# A nanobody against the ribonuclease P protein component

This site asks a binder to match acidic, hydrophobic and basic surfaces side by side. On the target, the ribonuclease P protein component of a Bacteroidales bacterium, a helix bearing carboxylates adjoins a nonpolar patch of sheet and a lysine-rich loop.

Target sequence: MDLSYPKSVRLHLRKDLEDLFTGENVFYNSLFKVYYRKTEDIGYSRFAVTVPKKNFKRAVHRNLLKRRVKESIRLNRSFLPEGRNFDFLLVYRVNEINNYAQIEAMVRNVFKCSKLLEK

Starting nanobody (VHH): QVQLQESGGGLVQAGGSLRLSCAASGRTLSGYPIGWFRQAPGKEREFVAAISSISGSTNYADSVKGRFTISRDNAKNTVYLQMNSLKPEDTAVYYCAAPDYDRYDYESGYWGQGTQVTVSS

Predicted complex (target, then binder):
């Protein structure tokens, strides 16, 4: 498995983000709101991460949190269900700066969510 | 800032049709995925339908699939909800909404004032 976070695994096209948002595939955990959709089997999943400006006024804090989430995704993609690929939008939904271990635990929780096994 | 205004509500008999309009001022709707929501007396507001701004992809609540059609006309800066085969349980105030892209939700986004739809049996 490729543990890097190359540009090709980033979900950043506005069309794709809008389509994710307009779909009804969403779930939550204590740190994230997660929009997702199944994709054709291209061998990998794609990710977008956002930290709301309304929750964090300073860019340094938003960038720190984004880096922690992206690193967690990079190191933990193997927890995703085998044979399934998704587009994900992860929205950091809390007002607190959580440490790497807390963020990593909730990213693993996202990848293990039973909704990712539904048809 | 976008300002939204719904129109086209009214009283209709079961089995009838109405077309709701969501018009925008202040900004163009072409940048927003627009959703329709409804709220019946004593119930929580519920999702009805949404349409994306770029691809035109649509999504419908199960309760309205096959009966309602959402569409957009960017030249008129308007989104429509065509409601066919109306049932008394469709009675509600209907709202259109544009999302907050910072939090990615409709709840903190922009809402119209609502238009009443009443379906009599």
């Amino acid at each position: 498995m490729d543990l890097s976070y190359p540009k090709s695994v980033r979900l950043h096209l506005r069309k794709d983000l809008e389509d994710l948002f307009t779909g009804e595939n969403v779930f939550y955990n204590s740190l994230f709101k997660v929009y997702y959709r199944k994709t054709e089997d291209i061998g990998y999943s794609r990710f977008a991460v956002t930290v709301p400006k309304k929750n964090f006024k300073r860019a340094v804090h938003r960038n720190l949190l984004k880096r922690r989430v992206k690193e967690s995704i990079r190191l933990n993609r193997s927890f995703l269900p085998e044979g399934r690929n998704f587009d994900f939008l992860l929205v950091y939904r809390v007002n607190e700066i959580n440490n790497y271990a807390q963020i990593e635990a909730m990213v693993r929780n996202v990848f293990k969510c039973s909704k990712l096994l539904e048809k | 800032q976008v300002q939204l205004q719904e129109s086209g509500g009214g009283l209709v008999q079961a089995g009838g049709s109405l077309r709701l309009s969501c018009a925008a001022s202040g900004r163009t709707l072409s940048g927003y995925p627009i959703g329709w929501f409804r709220q019946a007396p004593g119930k929580e507001r519920e999702f009805v339908a949404a349409i994306s701004s770029i691809s035109g992809s649509t999504n419908y609540a199960d309760s309205v699939k096959g009966r309602f059609t959402i569409s957009r006309d960017n030249a008129k800066n308007t989104v429509y909800l065509q409601m066919n085969s109306l049932k008394p349980e469709d009675t509600a105030v209907y709202y259109c909404a544009a999302p907050d892209y910072d939090r990615y939700d409709y709840e903190s986004g922009y809402w119209g004032q609502g238009t009443q739809v009443t379906v009599s049996s």

Residues are numbered sequentially along each chain, not by an antibody scheme. All structures and binding outcomes here are computed, so they are plausible estimates rather than measurements. Each round edits the running best, and its edits carry forward only if the modelled interaction gets stronger.

## CDR2 and the target helix

Round 1 makes Ile54Trp+Ser57Arg+Asp100Trp. In CDR2, Ile54 lies against target Arg14, Lys15 and Glu18, and Ser57 hydrogen-bonds to target Asp19. In CDR3, Asp100 forms a salt bridge with target Lys54. The modelled interaction gets much weaker, and no reliable pose emerges. Added bulk and lost polar contacts are both possible causes.

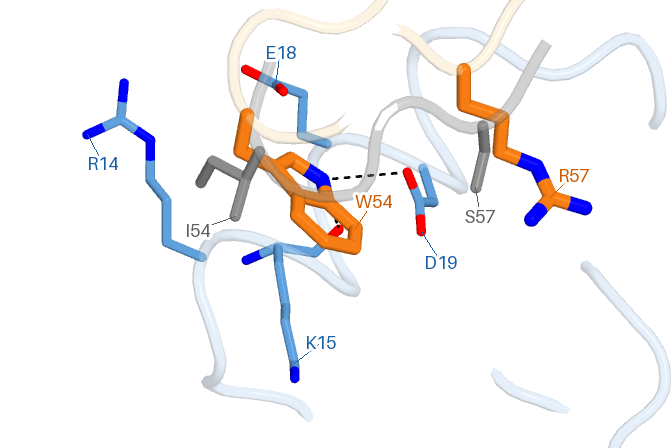
Ile54Trp and Ser57Arg beside target Arg14, Lys15, Glu18 and Asp19, with old side chains gray, new ones orange and target residues blue. Throughout, dashed lines are the polar contacts of just the one model drawn; the text counts only contacts that most of the models share.

Round 2 changes the same helix-facing isoleucine alone, as Ile54Ser. Again the modelled interaction is far weaker, and the binder cannot be placed with confidence. Serine is probably too short and polar to cover the aliphatic stems of target Arg14 and Lys15.

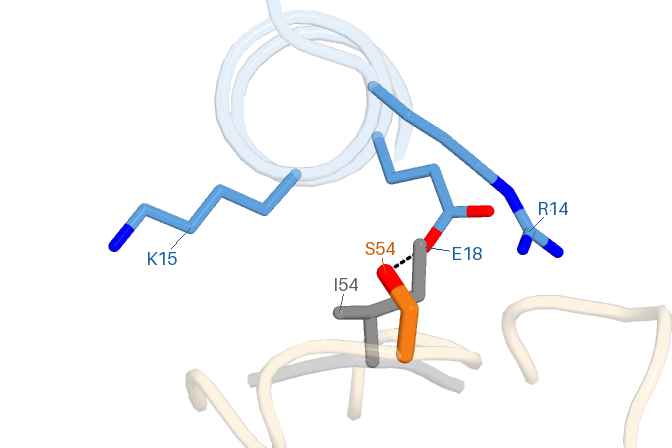
Ile54Ser with target Arg14, Lys15 and Glu18.

Round 3 combines Gly31Phe+Ile54Phe+Asp105Ser. Besides the isoleucine, this replaces a CDR1 glycine whose backbone bonds to target Arg14 and a CDR3 aspartate paired with target Lys33. The result is a much weaker modelled interaction with no dependable pose. The rings may fit poorly, or the missing salt bridge may be responsible.

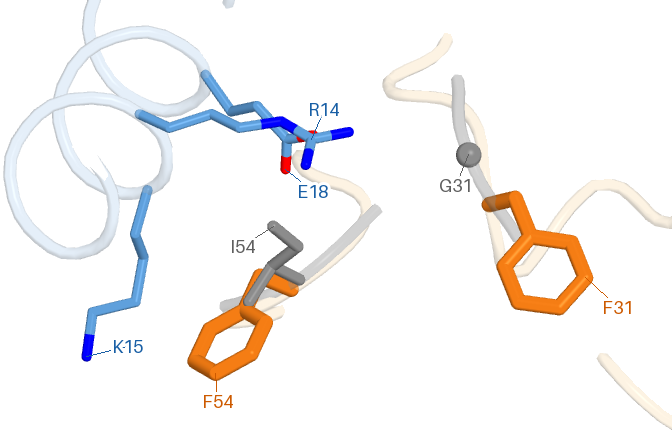
Ile54Phe and Gly31Phe near target Arg14, Lys15 and Glu18.

## CDR3 and the surface around target Phe21 and Lys33

Round 4, Tyr106Phe, removes the hydroxyl from a CDR3 ring that rests on target Phe21. The modelled interaction gets stronger, and this becomes the running best. Phe106 now touches target Thr22, while target Phe21 gains contact with binder Tyr101 and loses it with binder Pro33. A less polar ring may settle more easily against this end of the helix.

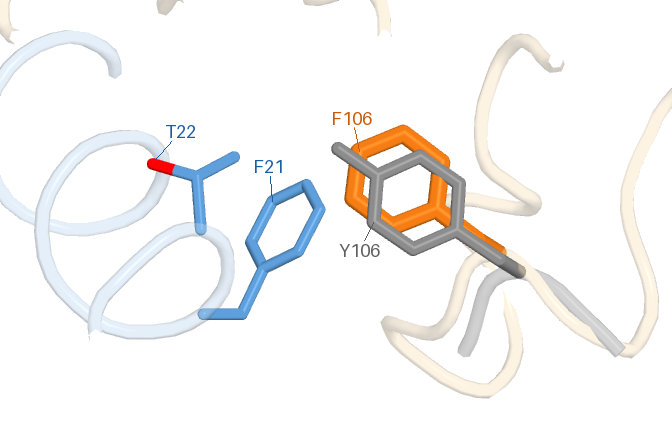
Tyr106Phe with target Phe21 and Thr22.

Round 5 makes Ser57Ile+Asp105Glu. At this stage Ser57 only grazes target Asp19, and Asp105 still pairs with target Lys33. Both edits carry forward, because the modelled interaction strengthens. Ile57 packs against Asp19, Glu105 keeps the salt bridge, and binder Asn59 gains a bond to the backbone of target Gly23. Extra packing or a longer reach to the lysine could explain the gain, but neither edit is tested alone.

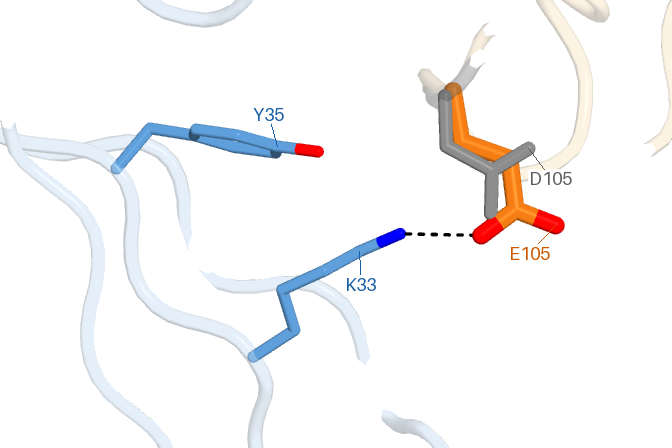
Asp105Glu with target Lys33 and Tyr35.

Round 6 tries Tyr101Phe+Arg103Glu in CDR3. Tyr101 hydrogen-bonds to target Glu18 and touches Phe21. Arg103 lies along target Pro52 and Lys54, bonds to Asn55, and reaches Lys33 through its backbone. The modelled interaction weakens sharply. Phe101 merely brushes target Arg14, and Glu103 sits against target Pro52 and Lys53, bonding to the latter's backbone but losing the arginine's hydrogen bonds. An acid looks suited to a basic loop, yet those specific bonds may matter more than charge. The tyrosine edit could also contribute.

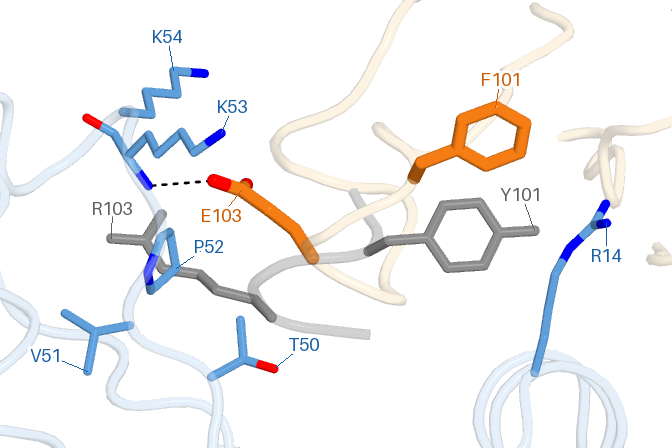
Arg103Glu and Tyr101Phe near target Arg14, Pro52, Lys53 and Lys54, with the old binder laid onto the new pose.

Round 7, Glu105Val, replaces the acid that pairs with target Lys33. A far weaker modelled interaction follows. Val105 touches target Pro52 instead, and two other links disappear: binder Asp100 to target Lys54, and the backbone of binder Arg103 to target Lys33. The salt bridge at 105 probably helps hold the whole loop in place.

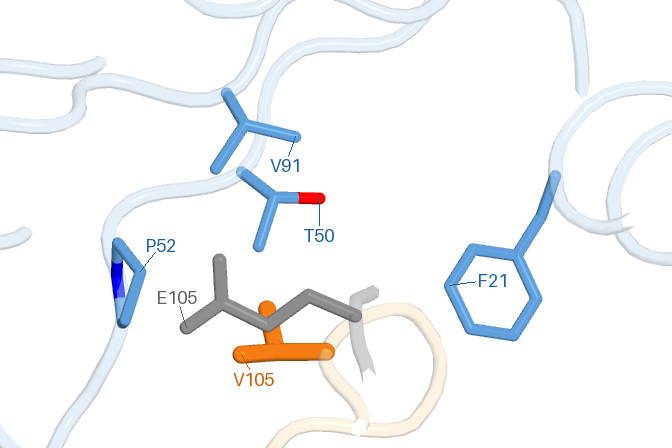
Glu105Val with target Phe21, Thr50, Pro52 and Val91, the old binder laid onto the new pose.

## CDR1 and its neighbours along the helix

Round 8 makes Tyr32Phe+Ile34Val+Tyr101Met. Neither CDR1 residue has a steady target contact, whereas Tyr101 engages target Glu18 and Phe21. The modelled interaction grows stronger, and all three edits join the running best. Met101 keeps the contact with Phe21, Phe32 skims Glu18, and Val34 stays off the target. The tyrosine's hydrogen bond at 101 thus appears dispensable in this setting. Flexible methionine may fit well against Phe21, or the CDR1 edits may adjust the binder's own packing.

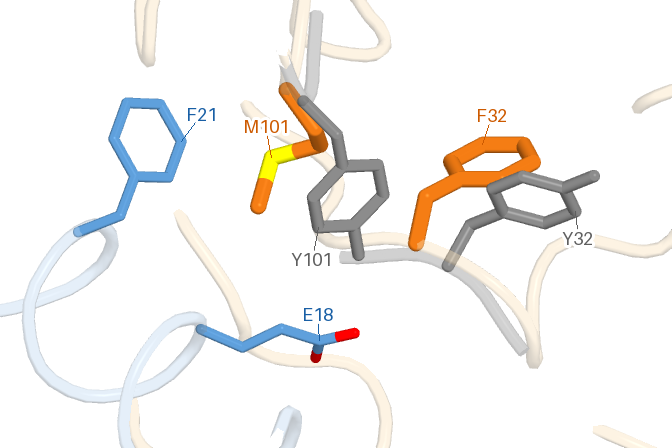
Tyr101Met and Tyr32Phe with target Glu18 and Phe21.

Round 9 tries Pro33Asn+Asn59Gln. Pro33 in CDR1 rests on target Glu18 and Phe21, while Asn59 in CDR2 bonds to the backbone of target Thr22 and Gly23 and touches Glu24. The modelled interaction gets weaker. Asn33 forms hydrogen bonds to Thr22 and the Glu18 backbone but leaves Phe21, and Gln59 loses the bond to Thr22. The new polar contacts may not repay the loss of proline's rigidity and nonpolar surface, or glutamine may be too long.

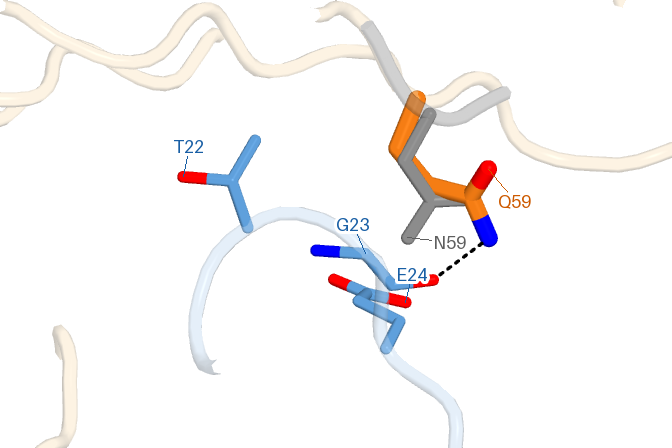
Asn59Gln with target Thr22, Gly23 and Glu24.

## The basic loop, the hydrophobic patch and the helix acids

Round 10 makes Ser55His+Asp102Trp. Ser55 in CDR2 hydrogen-bonds to target Asp19. Asp102 in CDR3 lies against target Pro52 and Lys53 and bonds to the backbone of Lys53 and Lys54. The modelled interaction becomes much weaker, leaving no trustworthy pose. Tryptophan cannot accept hydrogen bonds from backbone amides as a carboxylate does, which is a likely cost, though histidine may add to it.

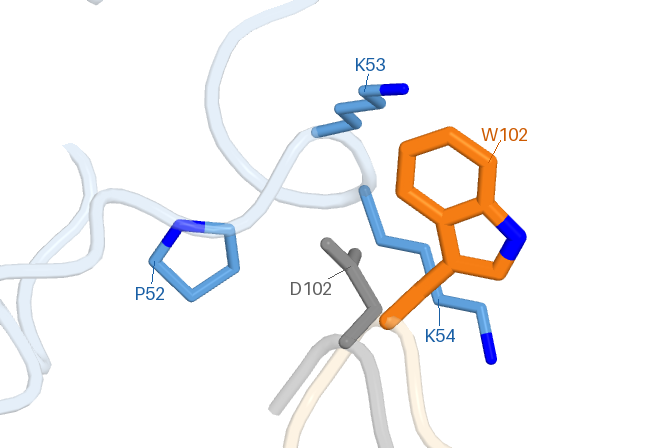
Asp102Trp with target Pro52, Lys53 and Lys54, the variant laid onto the earlier design's pose.

Round 11 combines Gly31Phe+Ser52Gly+Tyr104Leu. Gly31 lightly touches target Arg14 and Glu18. Ser52 in CDR2 contacts target Glu18 and Thr22 and bonds to Asp19. Tyr104 in CDR3 covers target Phe21, Thr50, Leu89 and Val91, its backbone bonding to Lys33 and Tyr35. The modelled interaction weakens. Phe31 bonds to Arg14 through its backbone, but Gly52 loses the Asp19 bond, and Leu104 no longer engages Val91 or Lys33. Poorer coverage of the hydrophobic patch and the missing serine hydroxyl are both plausible reasons.

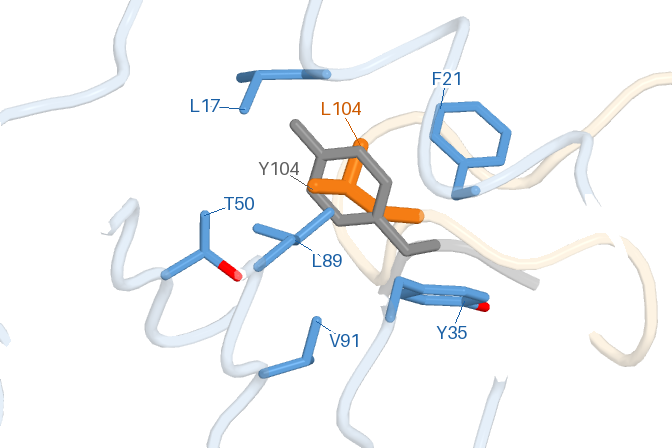
Tyr104Leu among target Leu17, Phe21, Tyr35, Thr50, Leu89 and Val91.

Round 12 tries Ser53Arg+Asp100Gly. Ser53 in CDR2 holds target Glu18 through both backbone and side chain, and Asp100 pairs with target Lys54. The modelled interaction is far weaker, and the pose is uncertain. Although arginine complements glutamate in charge, it may not fit where serine sits so close. Glycine also removes a salt bridge and could loosen CDR3.

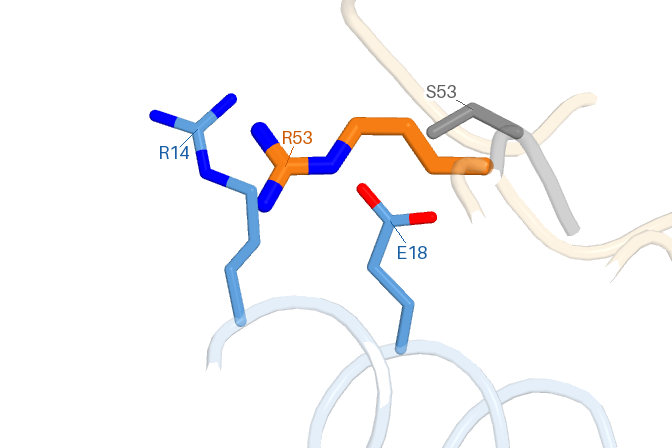
Ser53Arg with target Arg14 and Glu18, the variant laid onto the earlier design's pose.

Round 13, Phe32His+Ser55Gly, replaces a ring that just reaches target Glu18 and a hydroxyl bonded to target Asp19. This gives a weaker modelled interaction. Neither new residue keeps a steady target contact, and binder Ser52 also loses its bond to Asp19. The two serines may work together on that carboxylate, although an effect of His32 cannot be excluded.

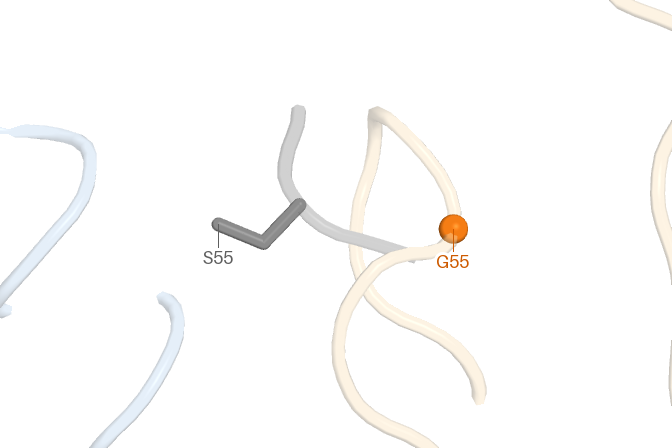
Ser55Gly, with the old binder laid onto the new pose.

Round 14 makes Asn59His+Tyr104Leu, replacing the amide bonded to the backbone of target Thr22 and Gly23 and the ring on the hydrophobic patch. The modelled interaction comes out weaker. His59 bonds to Thr22 but only packs against Gly23, and Leu104 again loses target Val91 and Lys33. The repeated pattern suggests that leucine is too small here, though it is never tried alone.

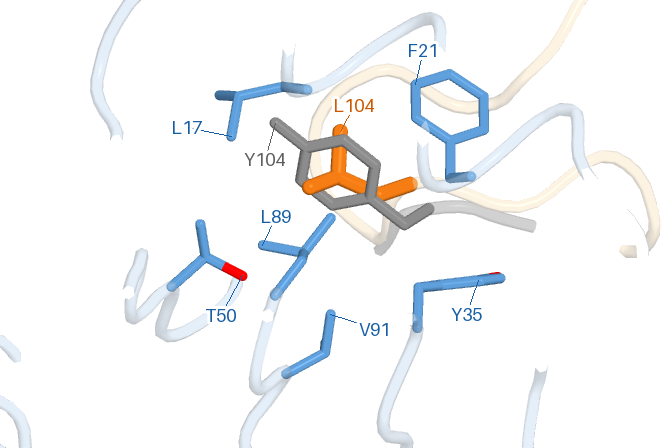
Tyr104Leu with target Leu17, Phe21, Tyr35, Thr50, Leu89 and Val91.

Round 15 is the single edit Ser55Asp, at one of the serines that bond to target Asp19. The modelled interaction weakens greatly. Asp55 has no steady target contact, binder Ser52 lets go of Asp19, and binder Asn59 bonds to Asp19 in place of the target Thr22 backbone. Repulsion between neighbouring carboxylates probably disturbs the CDR2 hydrogen-bond network.

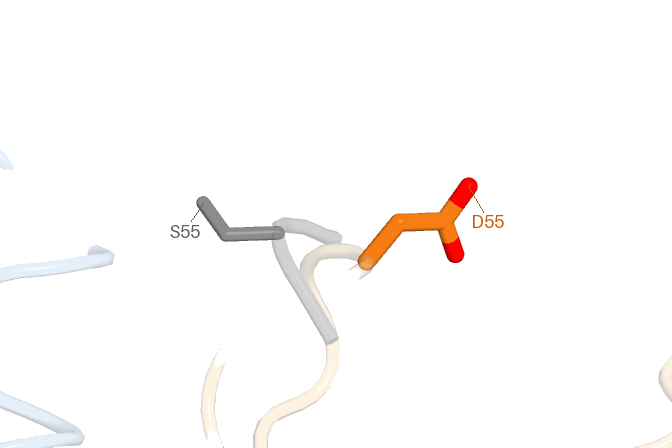
Ser55Asp, with the old binder laid onto the new pose.

Round 16 combines Ile57Arg+Glu105Tyr+Phe106Tyr. Ile57 lies on target Asp19, Glu105 pairs with target Lys33, and Phe106 by now rests on target Phe21. The modelled interaction gets much weaker, with no credible pose to inspect. Losing the acid at 105 is a likely cause, given round 7, but the variant also reverses round 4 and puts a long, charged side chain at 57.

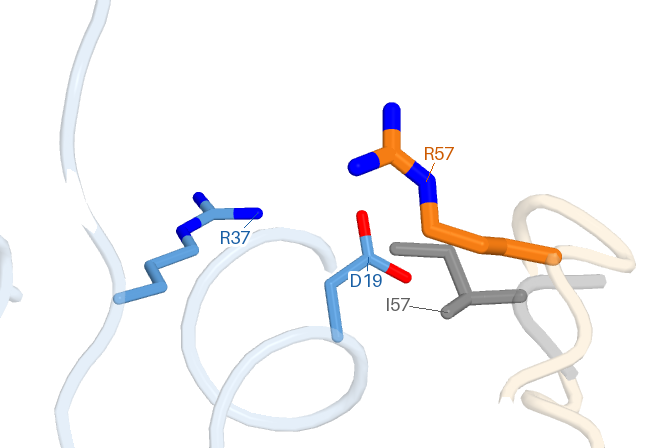
Ile57Arg with target Asp19 and Arg37.

## The whole interface

The overall best is the design from round 8, carrying Tyr32Phe+Ile34Val+Ser57Ile+Tyr101Met+Asp105Glu+Tyr106Phe. Its modelled interaction is far stronger than that of the start, and its interface is predicted with confidence.

Final sequence: QVQLQESGGGLVQAGGSLRLSCAASGRTLSGFPVGWFRQAPGKEREFVAAISSISGITNYADSVKGRFTISRDNAKNTVYLQMNSLKPEDTAVYYCAAPDMDRYEFESGYWGQGTQVTVSS

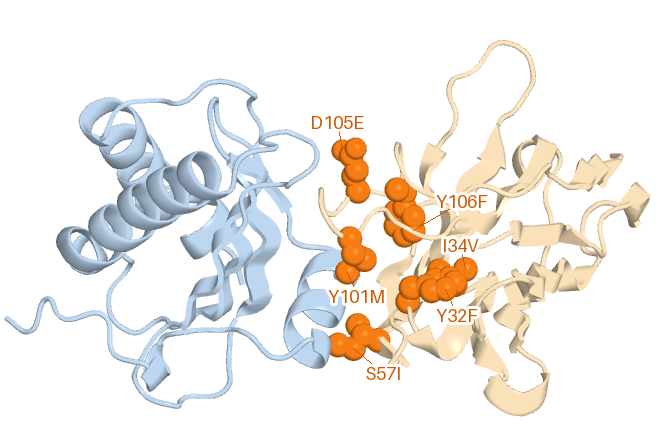
The final complex, with the target pale blue, the binder pale orange and side chains that differ from the start as orange spheres.

Along the target helix, the predictions favor small hydrogen-bond donors at binder positions 52, 53 and 55, facing target Glu18 and Asp19. They also favor isoleucine at 54, over target Arg14 and Lys15. Binder Pro33, Ile57 and Asn59 complete this face, and framework Lys65 pairs with target Glu24.

In CDR3, they favor a large aromatic at 104 on the hydrophobic patch, with nonpolar Pro99, Met101 and Phe106 around target Phe21. Acids suit position 105 opposite target Lys33, 100 opposite target Lys54, and 102 against the backbone of the basic loop, with binder Arg103 bonding alongside. Single edits support the preferences at 54, 55, 105 and 106, while the rest are inferred from contacts and combined edits.

The predictions argue most directly against serine at 54, an acid at 55 and loss of the carboxylate at 105. More tentatively, they disfavor shrinking Tyr104 or putting bulky side chains where short polar ones already bond closely to the target.